# Designing a minibinder against ComFB

The target is the late competence development protein ComFB from Eubacteriales, possibly a single domain of it.

Target sequence: MLENHTEHLIREVLSENKQMYPSCNWAKWEDDVIQTVLNKMPPKYFLSTSDDAERLAYKYDKRLRMDALIKITEAVSEICVEE

Starting binder sequence: SLVRRIERELRRLVRTRSGRRTLRRLRRRWRRRGRRDGDPAMRALDLLERTGSPPAARVLALAIAQDDEALRDFLEVAQ

Co-folded model of the target and the binder:
């Protein structure tokens, strides 16, 4: 399956940090938040020849995960404004 | 923890005029070090200044805590 690993990263970072945003109605807004962040980060696809070390290096890249978290926080501030 | 201490100080700073002035000094210092608008700490600082929100303070605290230069600069301006 052709997968955008940036989407996996964003979903992981969000799931680990949802408690930071107690006022956001995630049932309503989660997809919009994720898609907004996806539009602001480059996609990542691995070649079939990519090894596990390359995949793990991407997954656990601290700067990349912090960038995702900041963009999630920005998106929440813009989107999760409904009463 | 270090992150919680930084977060608490950031929340205090954003609430007052002199605290926001301290945050602007921090921004200027980071710009002089060549940090660009895409830098995680710079983006988080901008978010905190614009929103004043608890999540923005938390994210900036996380960014500072994992970046030795940013931490040193924060400690110097916050004193």
């Amino acid at each position: 399956m052709l997968e955008n690993h940036t989407e996996h990263l964003i979903r992981e970072v969000l799931s680990e940090n949802k408690q930071m945003y107690p006022s956001c109605n995630w049932a309503k807004w989660e997809d919009d938040v994720i898609q907004t962040v996806l539009n602001k980060m480059p996609p990542k696809y691995f070649l079939s020849t990519s090894d596990d070390a390359e995949r793990l290096a991407y997954k656990y890249d601290k700067r990349l995960r912090m960038d995702a978290l900041i963009k999630i926080t920005e998106a929440v501030s813009e989107i999760c404004v409904e009463e | 923890s270090l992150v919680r201490r930084i977060e608490r100080e950031l929340r205090r700073l954003v609430r007052t005029r002199s605290g926001r002035r301290t945050l602007r000094r921090l921004r200027r210092r980071w710009r002089r070090r060549g940090r660009r608008d895409g830098d995680p700490a710079m983006r988080a600082l901008d978010l905190l200044e614009r929103t004043g929100s608890p999540p923005a303070a938390r994210v900036l605290a996380l960014a500072i805590a994992q970046d030795d230069e940013a931490l040193r600069d924060f400690l110097e301006v916050a004193q």

All structures and binding outcomes here come from computation, and none has been measured.

## Round 1: L71A

The first mutation is L to A at position 71, in the binder's fifth helix, where the leucine makes no lasting contact with the target. The mutant is superior by the score and becomes the best design so far. A71 doesn't reach the target either, and binder P40 loses its packing against target M66, so the contacts leave the gain unexplained.

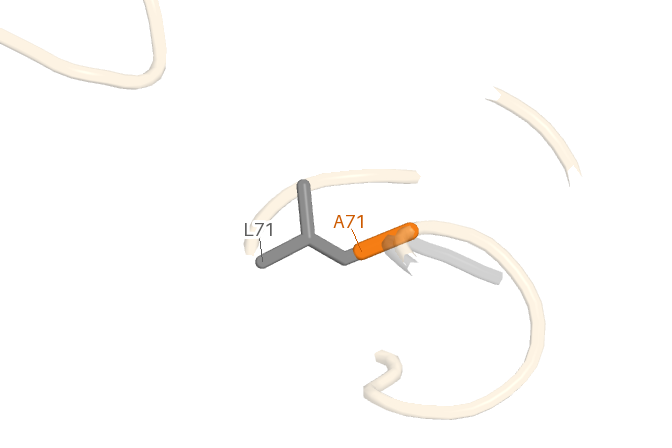
L to A at position 71, with the old side chain gray and the new one orange; target residues, blue in these close-ups, are too distant to appear here. Dashes in these pictures mark polar contacts in a single prediction; the description keeps to bonds found in a majority of the models.

## Round 2: L47D

On the binder's third helix, L47 rests against target T73 and E74. This round changes L to D at position 47. Predicted binding is far weaker, and the mutation is dropped. The model can no longer place the binder with confidence. Aspartate probably removes a useful nonpolar surface while putting a negative charge beside the target's acidic E74.

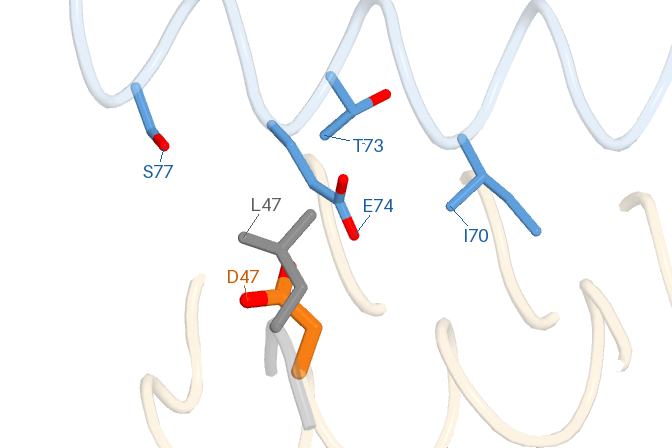
L to D at position 47, shown with target I70, T73, E74 and S77.

## Round 3: L47A

Next comes L to A at position 47, trimming the side chain that lies on target T73 and E74. This design is far inferior by the score, so leucine stays. Again no reliable binding arrangement emerges. Since alanine is uncharged, repulsion cannot account for both results: the site seems to need more hydrophobic bulk than a methyl group provides.

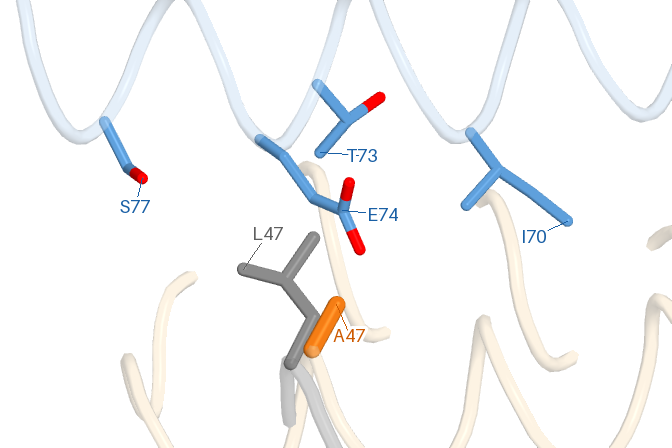
L to A at position 47, near target I70, T73, E74 and S77.

## Round 4: P40L

Binder P40, also in the third helix, only grazes target M66 and I70. With P to L at position 40, predicted binding is stronger, and the mutation is carried forward.

L40 packs against target R63, M66, D67 and I70. Binder R43 switches its salt bridge from target E74 to D67, while binder R50 pairs with E74. Leucine likely covers nonpolar surface that the compact proline ring could hardly reach.

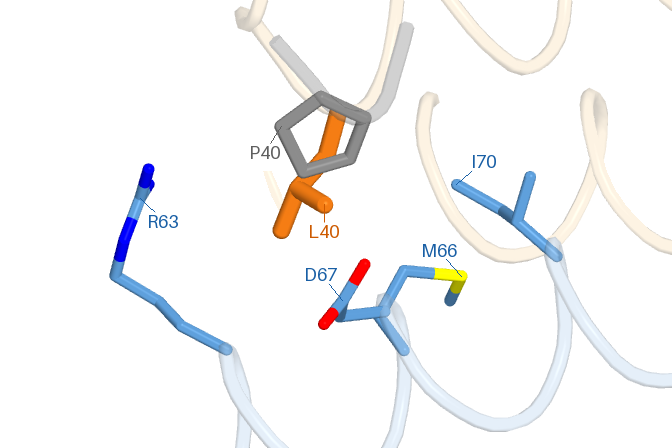
P to L at position 40, with target R63, M66, D67 and I70.

## Round 5: L47M

The mutation L to M at position 47 offers a longer, unbranched side chain in place of the leucine on target T73 and E74. The result is inferior by the score and is set aside.

M47 contacts target I70 and T73 instead. Binder A44 comes off I70, and binder R50 loses its salt bridge to E74. Hydrophobicity alone appears insufficient, and the flexible methionine may fit less neatly than a branched residue.

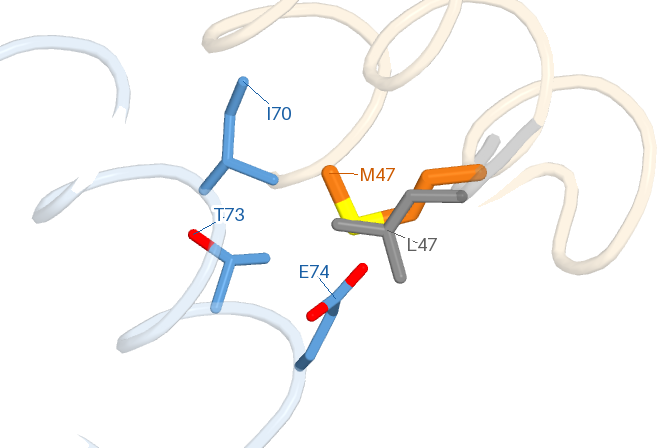
L to M at position 47, beside target I70, T73 and E74.

## Round 6: A41P

Binder A41 follows L40 in the third helix but has no stable contact with the target. Changing A to P at position 41 leaves predicted binding about the same, and alanine is retained. P41 also stays clear of the target. Proline often disrupts helices, but it may be tolerated here because the position is near the helix's start.

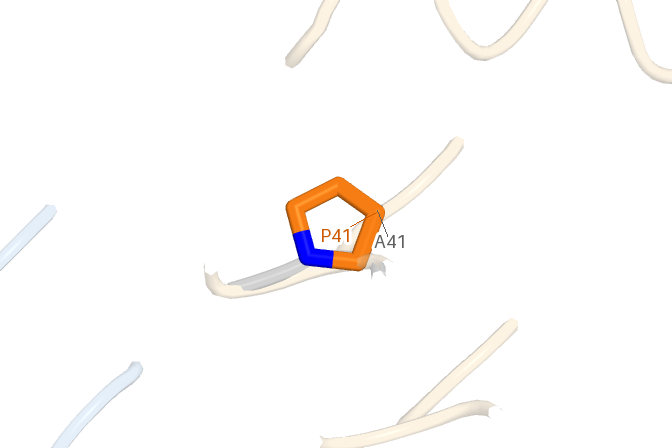
L-shaped or otherwise, no target residue is close enough to be drawn with A to P at position 41.

## Round 7: L40K

This round tries L to K at position 40, where leucine touches target R63, M66, D67 and I70. Predicted binding becomes far weaker, so L40 remains.

Lysine still packs on M66 and I70, but its positive charge lies near the target's R63, a likely source of repulsion. Binder A44 loses contact with I70, and binder R43 replaces R50 as the salt-bridge partner of target E74.

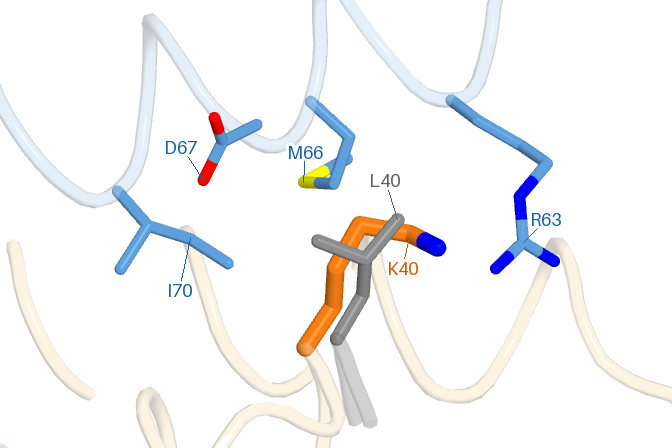
L to K at position 40, among target R63, M66, D67 and I70.

## Round 8: V59T

In the binder's fourth helix, V59 sits against target L69, I70 and T73. The mutation V to T at position 59 swaps a methyl group for a hydroxyl. By the score it is superior, giving a new best design so far.

T59 keeps that packing and adds a hydrogen bond to target T73, while binder Q66 now contacts target M66. Threonine probably suits this spot because it preserves valine's shape and gives a polar neighbor a partner.

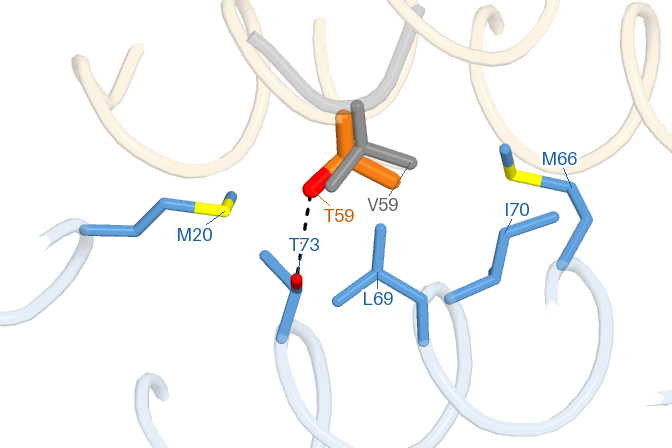
V to T at position 59, with target M20, M66, L69, I70 and T73.

## Round 9: L62I

Further along the fourth helix, binder L62 lightly brushes target M20, M66 and L69. After L to I at position 62, the design is essentially level by the score, and the mutation is not adopted. I62 packs more definitely on M66 and L69, but firmer contact here brings no clear predicted benefit.

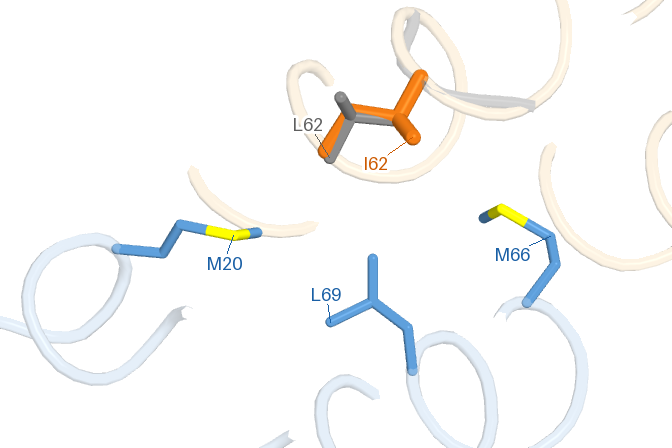
L to I at position 62, facing target M20, M66 and L69.

## Round 10: L40P

The mutation L to P at position 40 restores the starting residue in place of the leucine spanning target R63, M66, D67 and I70. The design is far inferior by the score, and leucine is kept.

P40 packs only on M66. Binder R43 gains contact with I70, but binder T59 loses its packing on target T73 and binder Q66 leaves target M66. The effects on the fourth helix suggest that L40 helps seat the whole interface.

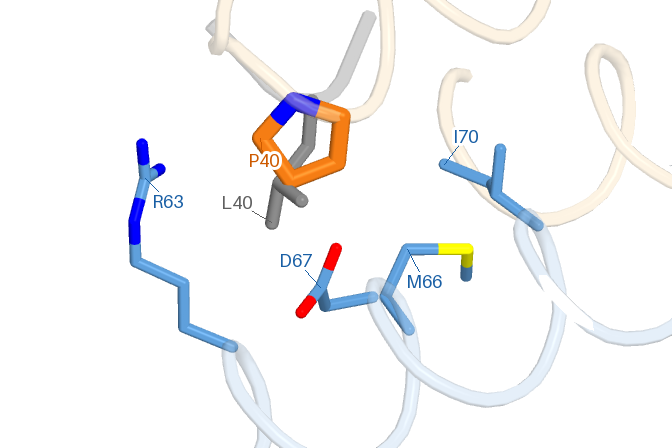
L to P at position 40, alongside target R63, M66, D67 and I70.

## Round 11: A63E

Binder A63, in the fourth helix, lies against target M66. With A to E at position 63, predicted binding is weaker, so alanine stays.

E63 maintains that contact and forms a salt bridge with target R63. However, packing is lost between binder T59 and target T73, and between binder Q66 and target M66. The larger side chain may nudge the helix out of place, costing more than the charge pair returns.

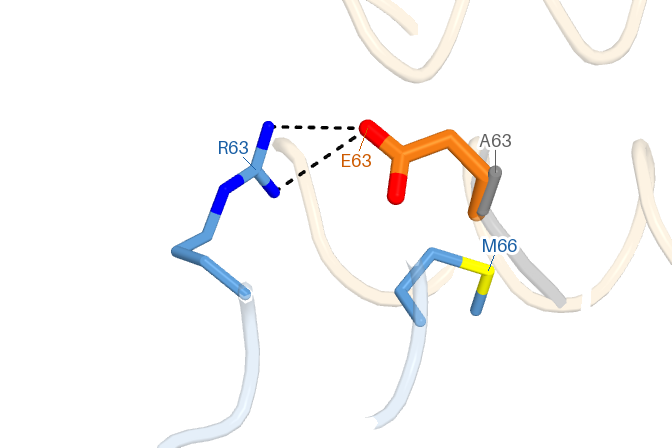
A to E at position 63, next to target R63 and M66.

## Round 12: L47V

Here the mutation is L to V at position 47, shortening the branched side chain on target T73 and E74. Predicted binding hardly changes, and the best design so far keeps leucine. V47 packs on E74 alone, yet that seems sufficient. Taken with the aspartate, alanine and methionine results, this suggests a preference for a branched hydrophobic residue, with some latitude in length.

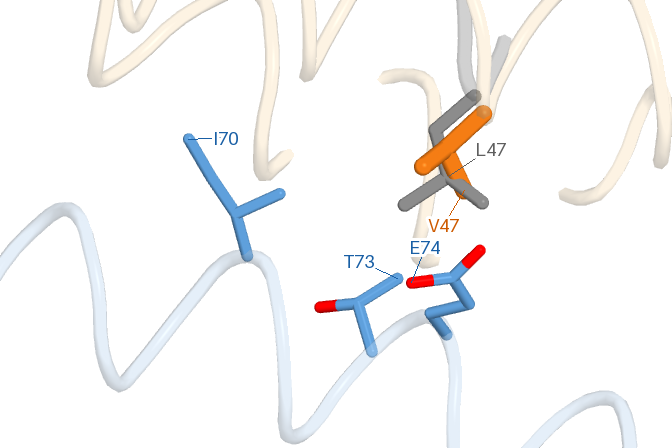
L to V at position 47, shown with target I70, T73 and E74.

## Round 13: R50Y

Binder R50, on the third helix, forms a salt bridge with target E74. Mutating R to Y at position 50 makes predicted binding far weaker, and the change is discarded. Y50 finds no consistent partner on the target, and binder T59 stops packing on target T73. This comparison cannot separate the loss of the salt bridge from the effect of introducing a bulky ring.

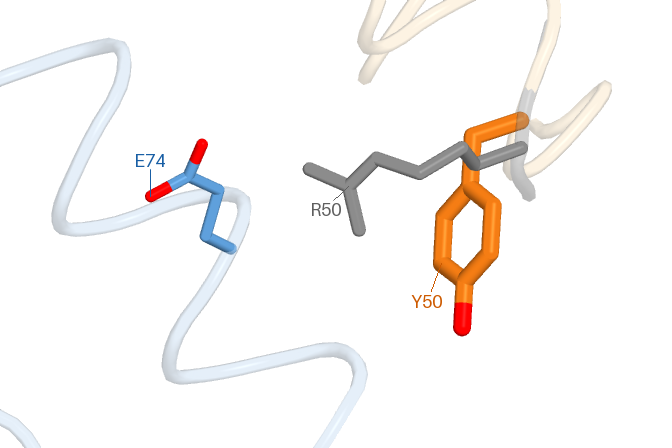
R to Y at position 50, with target E74.

## Round 14: P55Y

At the start of the binder's fourth helix, P55 packs on Y21 in a target loop. The mutation is P to Y at position 55. It proves inferior by the score, so proline is retained.

Y55 touches target M20, Y21, P22 and V76 and forms hydrogen bonds with S23, including its backbone. Binder L62 also packs on M20, but binder T59 loses its packing on target T73. Fitting the ring may shift the helix, or proline may be better at starting it. Either way, extra contacts do not guarantee stronger predicted binding.

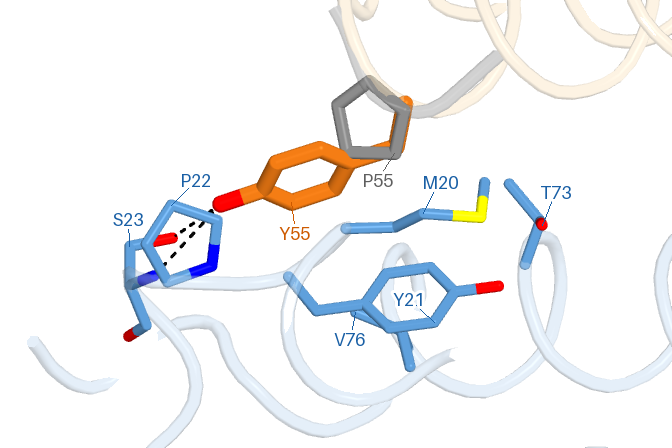
P to Y at position 55, surrounded by target M20, Y21, P22, S23, T73 and V76.

## Round 15: R50E

The mutation R to E at position 50 reverses the charge of the binder residue paired with target E74. By the score, the two designs are roughly equal, and arginine stays.

E50 has no persistent target contact, so the salt bridge appears dispensable. Its loss is therefore unlikely to explain the tyrosine result in round 13. The disturbed packing of binder T59, seen with tyrosine but not glutamate, is a more plausible contributor.

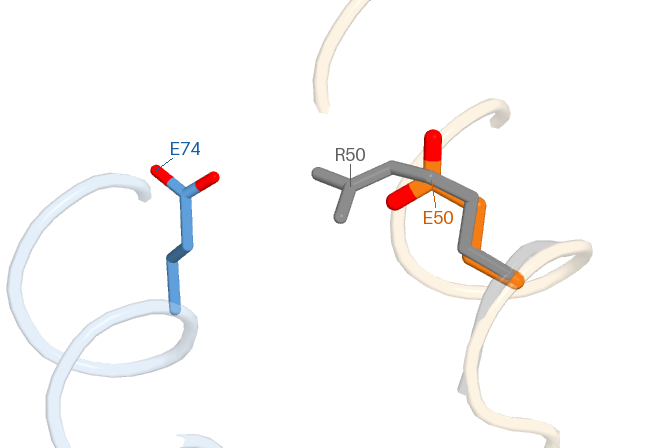
R to E at position 50, with target E74.

## Round 16: A63F

This round places a ring where binder A63 meets target M66, using A to F at position 63. Predicted binding is far weaker, and the mutation is left behind.

F63 still packs on target M66, but binder Q66 no longer does. Binder R43 moves its salt bridge from target D67 to E74, and binder R50 loses its own. Methionine often pairs well with aromatic rings, but here there may be too little room.

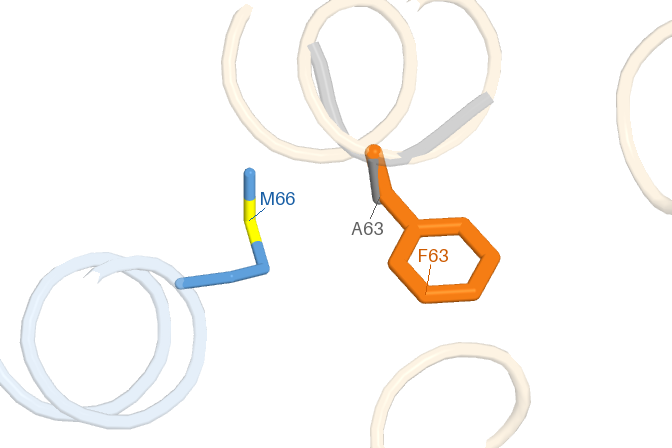
A to F at position 63, against target M66.

## Round 17: A63Y

With A to Y at position 63, a hydroxyl-bearing ring replaces the alanine that touches target M66. The mutant is inferior by the score, and A63 stands.

Y63 contacts target M66 and binder R43 gains packing on target I70, but binder Q66 again comes off M66. Glutamate, phenylalanine and tyrosine all share that loss, which points to crowding. The contacts don't clearly explain why phenylalanine costs the most.

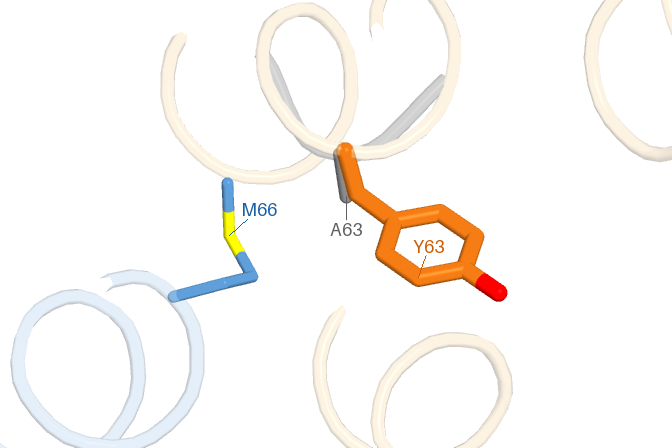
A to Y at position 63, beside target M66.

## What the predictions favor against ComFB

The best design overall comes from round 8 and carries L to A at position 71, P to L at position 40 and V to T at position 59. It is far superior to the start by the score, and its interface is predicted with confidence.

Final binder sequence: SLVRRIERELRRLVRTRSGRRTLRRLRRRWRRRGRRDGDLAMRALDLLERTGSPPAARTLALAIAQDDEAARDFLEVAQ

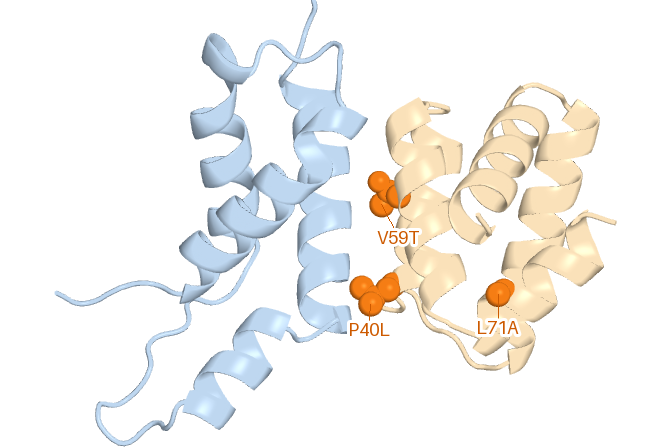
The final complex, with the target pale blue, the binder pale orange and the side chains that differ from the start as orange spheres.

The predictions favor a binder whose third and fourth helices cover the target's helical surface around M66, L69, I70 and T73. Binder position 40 does best with leucine, reaching across M66 and I70, while proline and lysine are strongly disfavored. Position 47 wants a branched hydrophobic side chain near target E74: leucine or valine serves, methionine does less well, and alanine or aspartate does far worse. At position 59, threonine combines packing with a hydrogen bond to target T73.

Small residues are favored at binder position 63, where alanine meets target M66, and at position 55, where proline meets target Y21. Position 62 accepts leucine or isoleucine. Binder A44, R58 and Q66 add packing on target I70, M20 and M66 respectively, and binder R43 pairs with target D67, though none of these was mutated. Binder R50's salt bridge to E74 looks optional, but tyrosine there is best avoided.

Above all, the predictions favor preserving the close fit of the two helices. Larger side chains that add a salt bridge or hydrogen bonds still give weaker predicted binding in the cases here where established packing is lost.